# Antibody Fv variants against the bacterial regulatory protein ArsR

An aspartate at the end of a helix marked the site on ArsR, a bacterial regulatory protein, where an antibody Fv was modelled. All structures and outcomes described here came from computational prediction and assessment of the interface, not from measurement.

Target sequence: MSPRRSSPKPQAKAKIFAALGDETRLSLLVRLSDGQRQSIAQLTEGSKLTRQAVTKHLRILERVRIVHSTRAGRESLFEFNPKPLDELKRYLDLVSERWDQTLSRLKSFVEINEE

Starting design: VH: QVQLVQSGAEVKKPGSSVKVSCKASGGSILFMTLHWVRQAPGQGLEYLGYIIPITDDTNYNEKFKGRVTITADKSTSTAYMELSSLRSEDTAVYYCARNDPEKRTGPFAYWGQGTMVTVSS VL: DVVMTQSPLSLPVTLGQPASISCRSSQSLLYSEEDTLLYWFQQRPGQSPRRLIYKASERDSGVPDRFSGSGSGTDFTLKISRVEAEDVGVYYCMQSYRFPPTFGQGTKLEIK

The predicted pose of the binder on its target:
Amino acid sequence: MSPRRSSPKPQAKAKIFAALGDETRLSLLVRLSDGQRQSIAQLTEGSKLTRQAVTKHLRILERVRIVHSTRAGRESLFEFNPKPLDELKRYLDLVSERWDQTLSRLKSFVEINEE
Amino acid sequence: QVQLVQSGAEVKKPGSSVKVSCKASGGSILFMTLHWVRQAPGQGLEYLGYIIPITDDTNYNEKFKGRVTITADKSTSTAYMELSSLRSEDTAVYYCARNDPEKRTGPFAYWGQGTMVTVSS
Amino acid sequence: DVVMTQSPLSLPVTLGQPASISCRSSQSLLYSEEDTLLYWFQQRPGQSPRRLIYKASERDSGVPDRFSGSGSGTDFTLKISRVEAEDVGVYYCMQSYRFPPTFGQGTKLEIK
Repeated sequence: MSPRRSSPKPQAKAKIFAALGDETRLSLLVRLSDGQRQSIAQLTEGSKLTRQAVTKHLRILERVRIVHSTRAGRESLFEFNPKPLDELKRYLDLVSERWDQTLSRLKSFVEINEE
Repeated sequence: QVQLVQSGAEVKKPGSSVKVSCKASGGSILFMTLHWVRQAPGQGLEYLGYIIPITDDTNYNEKFKGRVTITADKSTSTAYMELSSLRSEDTAVYYCARNDPEKRTGPFAYWGQGTMVTVSS
Repeated sequence: DVVMTQSPLSLPVTLGQPASISCRSSQSLLYSEEDTLLYWFQQRPGQSPRRLIYKASERDSGVPDRFSGSGSGTDFTLKISRVEAEDVGVYYCMQSYRFPPTFGQGTKLEIK
């Protein structure tokens, strides 16, 4: 049995999941994930949402640090920050690995006892 | 190296529709933005629209709104562009193109081979 | 829509000589020092377009260093320091600052 590793912080990860649990925010994130900073006006173009609604969604993503903004003249430019998602991915891989290890041990136990 | 492989050439009559496919080979389209562009013979490039497959979010060039529909099948990693009410001026090579979500260098990083659509009576 | 205007539309060049292609946008593409949403593409005869330059001046992976992009605001330039036979084709600029993305008319580069 592997030694116990320090536990991830599920409450912090839960806030990231909640921020991602909206189709509009997922679409905005995909558009921002291309490594290019964009204004609210650019992100609103072709959207079925108002600038106010887009702003609200971006602030939700910014609260969990998935995006951050910088001032460029009169506009705020939004940029994707991959760090929180990389941390979330590592958390999910860790959880998945522990389940795989548990299921593998159960499978071995069942197979040994079937004869 | 995710390649975009498009369906074969088509010949269509005016007033009909065409549906061109674009399959991602060697990877998932889920977190990509897939764009469609066309090029009439001897002419420049003209943008049609995009899809974001994870949410099916689409946006169309207003010139084609009402005639173009872009969809995706996530299970087969394939995007589709359908153009209806075809006219002779819709004769063109139709391309799909994508970003690279890992390198994050912006749109149109990789292009499909193109699909010739000929509209004639 | 943002109109992209290229010049020249036809560019005959002697092998080994430099070439320069101009692209002008009808609106400023400058929002930050790092995020000029201007792109250059090469289309060789019979082939799909290939992106050469993103963000006005960044070369894509595998693009020879004889290609360079420059400019800001409304005026952009693609330069080829020494034209080779494989550079024959049509070159397009494109903006993605405003939806829809729009392309220049194209510049046909030929060896004379």

Residues are numbered sequentially along each chain, without an antibody numbering scheme, and binder residues are marked VH or VL. In the starting model, CDR-H3 met that aspartate, ArsR Asp34, while CDR-H2 lay along the same helix and the VL loops covered the stretch after it. Each design was built on, and compared with, the best design so far, called the template.

## VH F31T + VH P107L

Predicted affinity with VH F31T + VH P107L declined steeply from the template. VH Phe31 had only grazed ArsR Val30, and VH Pro107 had brushed ArsR Asp34 and Gln36. The variant could not be placed reliably, and such marginal contacts did not explain the loss or single out either mutation.

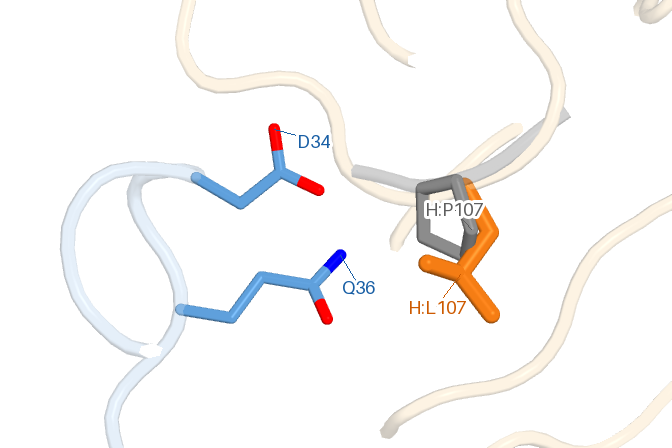
VH P107L overlaid on the template's pose, with the old side chain in gray, the new one in orange, and ArsR Asp34 and Gln36 in blue. These views use one predicted model apiece and draw its polar contacts as dashes; the text counts only contacts that most of the models share.

## VL S96N + VL Y97N

The binder bearing VL S96N + VL Y97N was predicted to engage ArsR less tightly than the template. In CDR-L3, VL Ser96 had scarcely reached ArsR Gln36, while VL Tyr97 had rested against ArsR Gln42 and hydrogen-bonded to it through the backbone. Losing the ring may have cost packing, but the new pose was uncertain and neither mutation was tested alone.

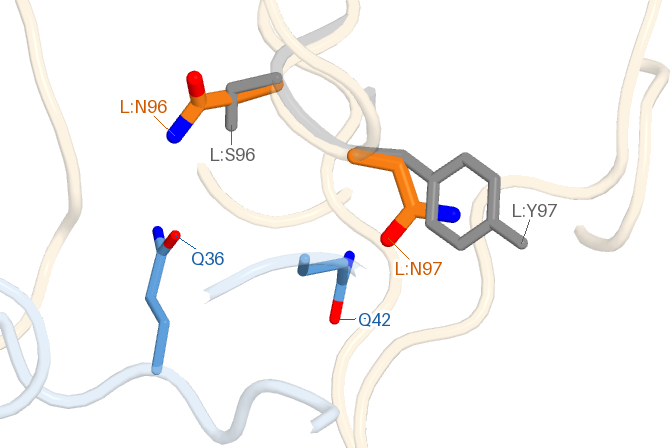
VL S96N + VL Y97N overlaid on the template's pose, with ArsR Gln36 and Gln42.

## VL R98N

VL R98N greatly weakened predicted binding. The CDR-L3 arginine had lain against ArsR Glu45 and formed a salt bridge with it. No dependable pose emerged, but a short, neutral asparagine cannot supply that charge pairing, which probably accounted for the decline.

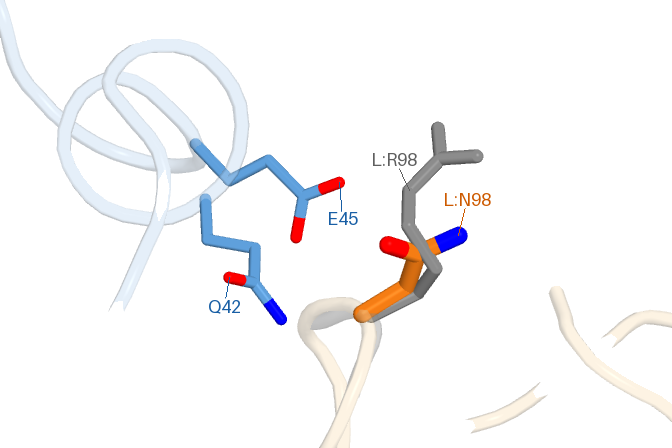
VL R98N overlaid on the template's pose, with ArsR Gln42 and Glu45.

## VL Y31F

Predicted affinity with VL Y31F showed no real departure from the template, which was retained. The CDR-L1 tyrosine had contacted ArsR Ser39, Glu75 and Leu77, with a hydrogen bond to the glutamate. Phenylalanine kept only the packing against ArsR Leu77, suggesting that the hydroxyl had contributed little overall.

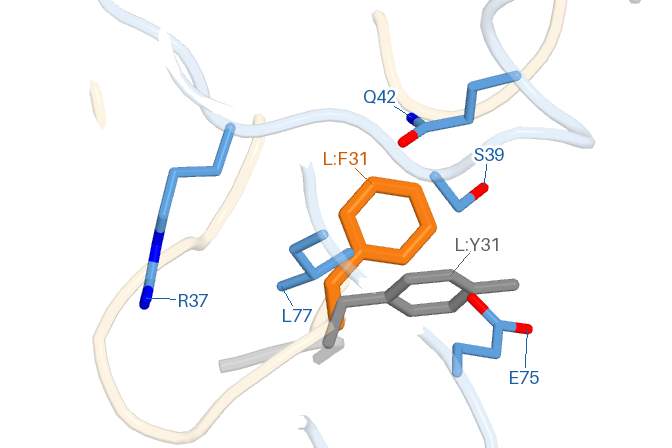
VL Y31F among ArsR Arg37, Ser39, Gln42, Glu75 and Leu77.

## VH Y50M

The binder bearing VH Y50M was predicted to hold ArsR far less tightly than the template. VH Tyr50, in CDR-H2, had made only glancing contact with ArsR Arg31, and the variant's placement was unresolved. The contacts offered no explanation, although the rigid ring may have supported neighbouring loops in a way that flexible methionine could not.

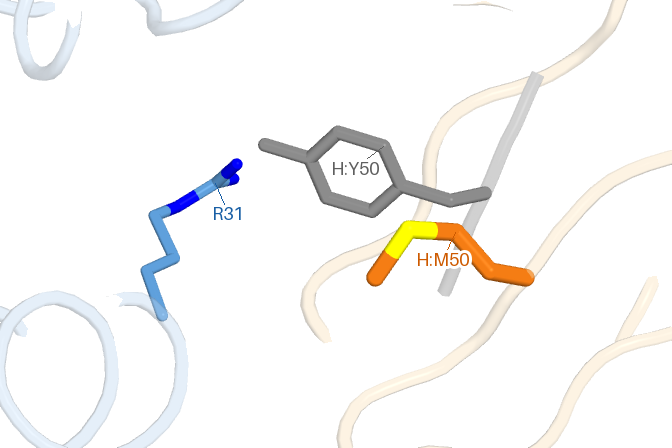
VH Y50M beside ArsR Arg31.

## VH N99D

VH N99D sharply weakened modelled binding. The CDR-H3 asparagine had sat against ArsR Asp34 and hydrogen-bonded to it. Aspartate has nearly the same shape but replaces a hydrogen-bond donor with a negative charge. Repulsion between the carboxylates was a likely cause, though there was no trustworthy pose to confirm it.

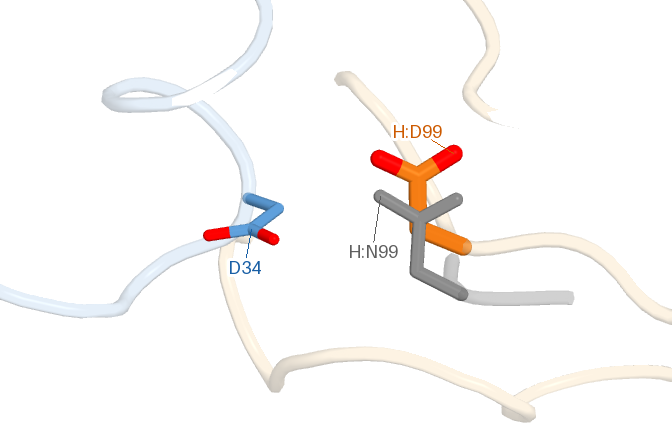
VH N99D beside ArsR Asp34.

## VH F31Y

Computed affinity with VH F31Y fell far below the template's. The CDR-H1 phenylalanine had only skimmed ArsR Val30, and the variant had no well-defined pose, so the contacts left the result unexplained. One possibility was that the added hydroxyl had no room or no polar partner.

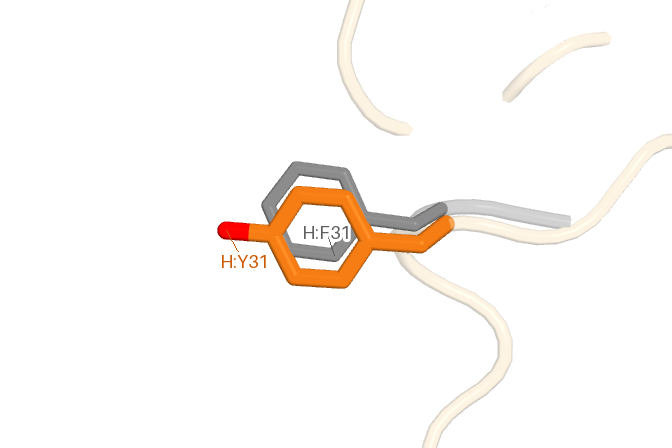
VH F31Y overlaid on the template's pose, with no ArsR residue near enough to draw.

## VH D57N + VH R104N

The binder bearing VH D57N + VH R104N was predicted to engage ArsR much more loosely than the template. VH Asp57 had rested on ArsR Ser27, and VH Arg104 had stretched across ArsR Ser33, Asp34 and Phe80. Both mutations removed a charge, and the second also shortened the side chain. Their effects could not be separated, and the binding geometry was uncertain.

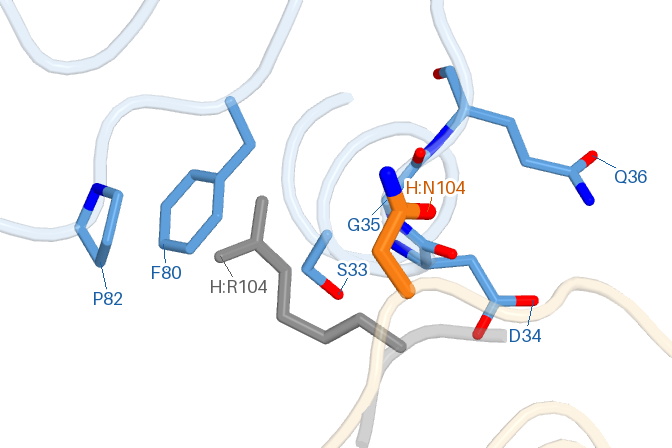
VH R104N overlaid on the template's pose, near ArsR Ser33, Asp34, Phe80 and Pro82.

## VH G106Y + VL D35Q

Together, VH G106Y + VL D35Q weakened predicted binding. VH Gly106 had shared a backbone-to-backbone hydrogen bond with ArsR Asp34, and VL Asp35 had formed a salt bridge with ArsR Arg37. Tyrosine might have crowded the close backbone approach, while glutamine gave up the charge. Either could have mattered, and no reliable model of the complex resulted.

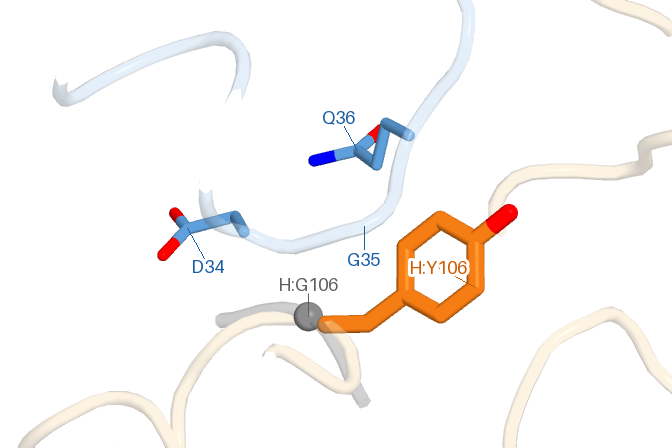
VH G106Y near ArsR Asp34, Gly35 and Gln36.

## VH T55D + VL Y31L

Predicted affinity with VH T55D + VL Y31L dropped far below the template's. VH Thr55 had packed against ArsR Glu23 and Leu26 and hydrogen-bonded to ArsR Ser27, so an aspartate there may have been repelled by the glutamate. VL Y31L removed the tyrosine that had met ArsR Ser39, Glu75 and Leu77. The pose was unsettled, and this design alone could not apportion the loss.

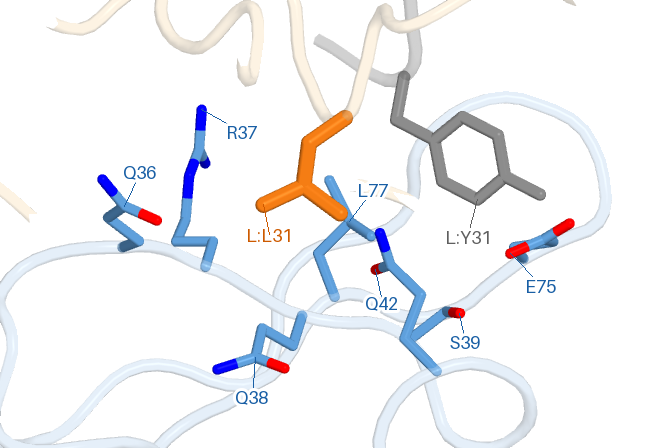
VL Y31L overlaid on the template's pose, near ArsR Ser39, Gln42, Glu75 and Leu77.

## VH R104G

VH R104G weakened computed binding. Glycine left no side chain to cover ArsR Ser33, Asp34 and Phe80, as the arginine had done, and it may also have loosened CDR-H3. Both explanations remained inferences, since the variant could not be positioned with confidence.

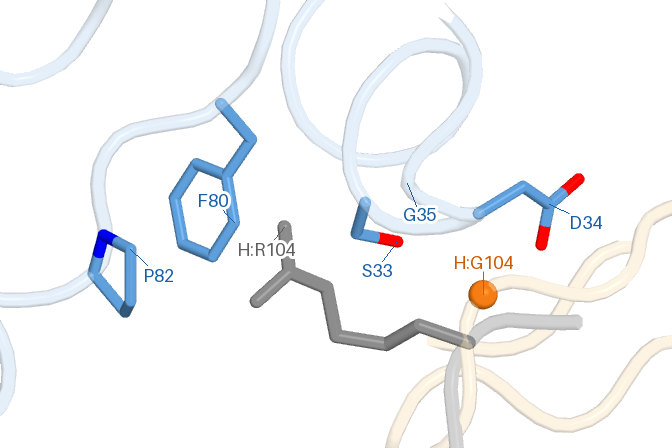
VH R104G near ArsR Ser33, Asp34, Gly35, Phe80 and Pro82.

## VL Y31L

The binder bearing VL Y31L alone was predicted to engage ArsR more tightly than the template, and it became the new template. Leucine gave up the tyrosine's contacts with ArsR Ser39 and Glu75, kept ArsR Leu77 and added packing against ArsR Gln42. Since phenylalanine had made little difference, a branched aliphatic shape seemed to fit better than a flat ring. The result also pointed to VH T55D as the damaging mutation in the earlier pair.

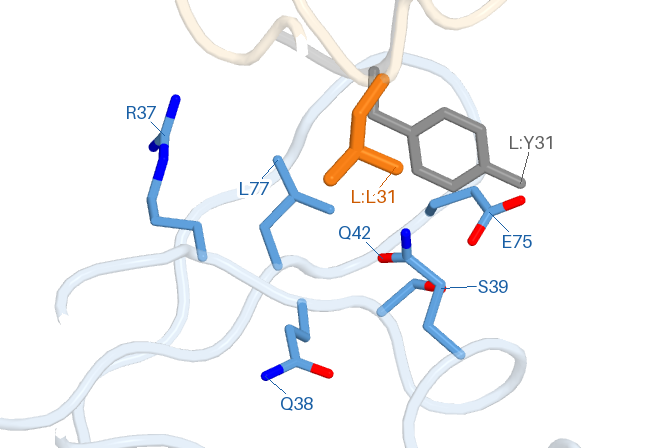
VL Y31L among ArsR Arg37, Gln38, Ser39, Gln42, Glu75 and Leu77.

## VH T33L

VH T33L strengthened predicted binding and was carried forward. The CDR-H1 threonine had hardly reached ArsR Val30, whereas leucine lay against ArsR Arg31. Nearby, VH Phe31 gained packing against ArsR Leu29, Val30 and Ser33, although VH Thr105 lost a backbone hydrogen bond with ArsR Asp34. The larger nonpolar side chain apparently seated CDR-H1 on the helix well enough to outweigh that loss.

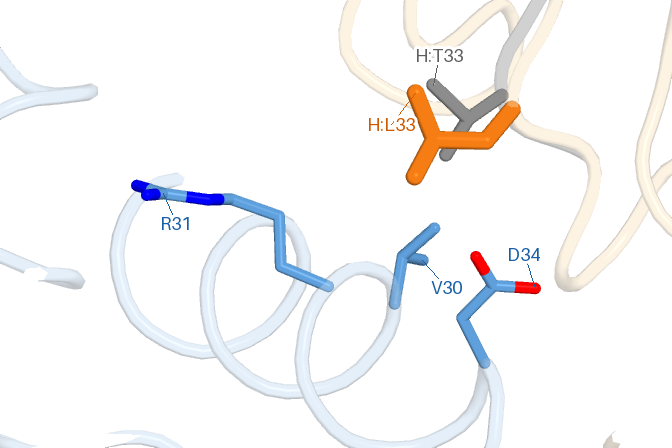
VH T33L beside ArsR Val30, Arg31 and Asp34.

## VH I54L + VL F99Y

Predicted affinity with VH I54L + VL F99Y improved on the template, and both mutations were kept. VH Ile54 had contacted ArsR Val30, while the leucine met ArsR Leu26 instead. VL Tyr99 preserved the phenylalanine's backbone hydrogen bond to ArsR Glu45 and packed against ArsR Glu45 and Gly46.

Elsewhere, VH Phe31 reached ArsR Phe80, VH Tyr50 hydrogen-bonded to the backbone of ArsR Gly46, and the VH Thr58 backbone bonded to ArsR Lys48. These gains suggested a closer overall fit, which could not be credited to either mutation alone.

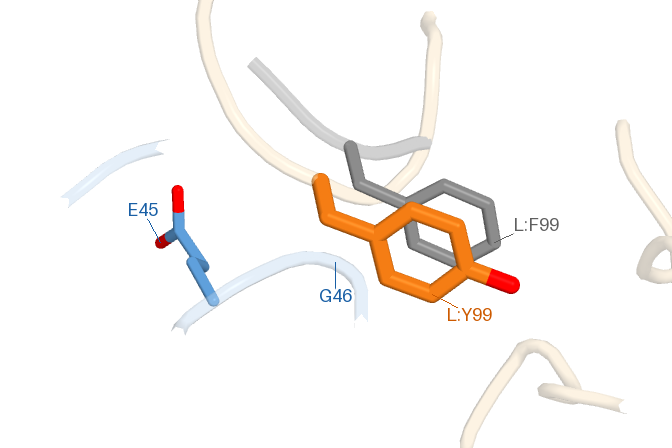
VL F99Y beside ArsR Glu45 and Gly46.

## VH L30V

The binder bearing VH L30V was predicted to engage ArsR about as tightly as the template and was not adopted. The leucine had lightly brushed ArsR Val30, and valine made no lasting contact. VH Asn59 gained packing with ArsR Ser47, as did VL Leu31 with ArsR Arg37, but VH Phe31 lost ArsR Val30 and Phe80. These shifts may have cancelled out.

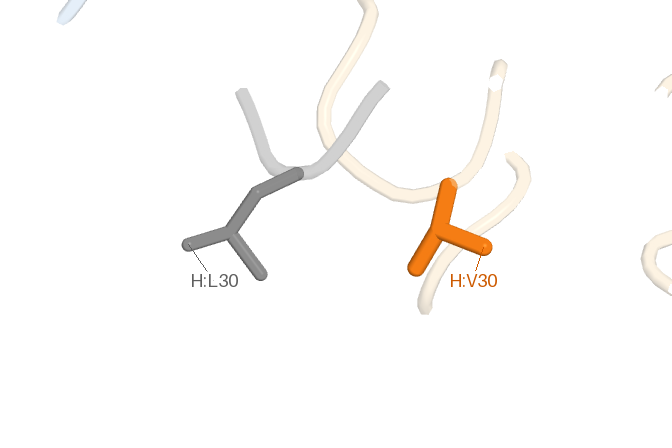
VH L30V with the template overlaid on the new pose and no ArsR residue near enough to draw.

## VL L30Q

VL L30Q left predicted binding essentially as it was, and the template stayed unchanged. Neither leucine nor glutamine touched ArsR consistently, which probably explained why this CDR-L1 position tolerated a polar replacement.

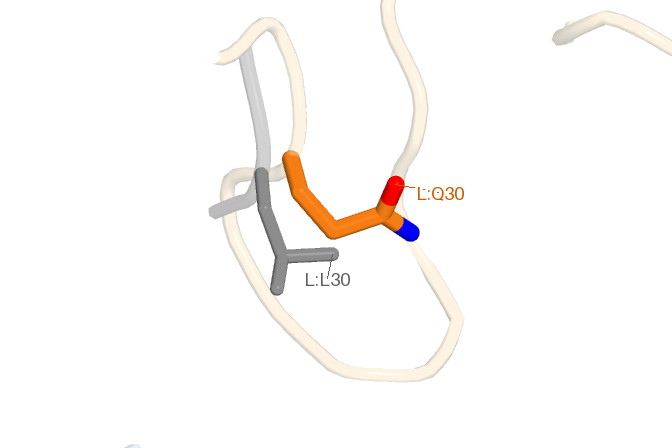
VL L30Q, with no ArsR residue near enough to draw.

## The final design: VH T33L + VH I54L + VL Y31L + VL F99Y

The best design overall carried these four mutations and was predicted to bind far better than the start. Its interface was modelled with moderate confidence.

Final design: VH: QVQLVQSGAEVKKPGSSVKVSCKASGGSILFMLLHWVRQAPGQGLEYLGYIIPLTDDTNYNEKFKGRVTITADKSTSTAYMELSSLRSEDTAVYYCARNDPEKRTGPFAYWGQGTMVTVSS VL: DVVMTQSPLSLPVTLGQPASISCRSSQSLLLSEEDTLLYWFQQRPGQSPRRLIYKASERDSGVPDRFSGSGSGTDFTLKISRVEAEDVGVYYCMQSYRYPPTFGQGTKLEIK

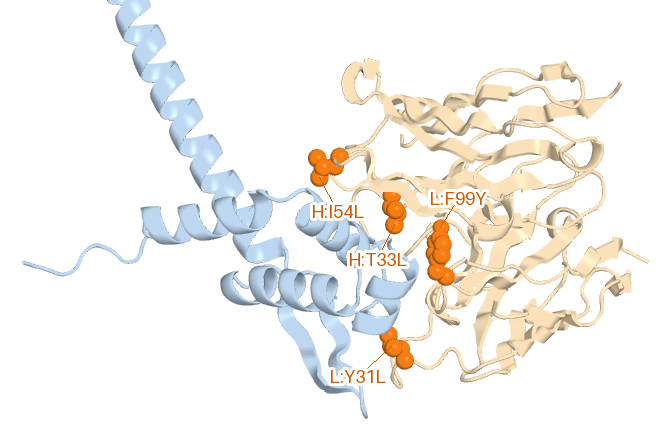
The whole final complex, with ArsR in pale blue, the binder in pale orange and the side chains that differ from the start as orange spheres.

## What the predictions favored against ArsR

Around ArsR Asp34, the predictions favored a neutral hydrogen-bond donor at VH Asn99 and a long side chain at VH Arg104 that reached ArsR Ser33 and Phe80, with VH Gly106 supplying a close backbone approach. They also favored complementary charge, most clearly VL Arg98 opposite ArsR Glu45. VL Asp35 paired similarly with ArsR Arg37, though neither it nor the glycine was mutated alone.

Along the helix, nonpolar packing was preferred. VH Phe31 covered ArsR Leu29, Val30 and nearby Phe80, while VH Leu33 met ArsR Arg31 or, in the final model, Asp34. VH Ile52 also lay on this helix but was never varied, and small, neutral VH Thr55 hydrogen-bonded to ArsR Ser27. Against ArsR Gln42 and Leu77, VL Leu31 did better than either aromatic residue. VH Leu54 and VL Tyr99 were supported only as a pair.

The predictions disfavored acidic side chains facing ArsR Asp34 or Glu23, and short, neutral replacements for VH Arg104 or VL Arg98. They also argued for keeping VH Phe31 and VH Tyr50, where the replacements tried were very costly even though both rings had made little contact in the starting model.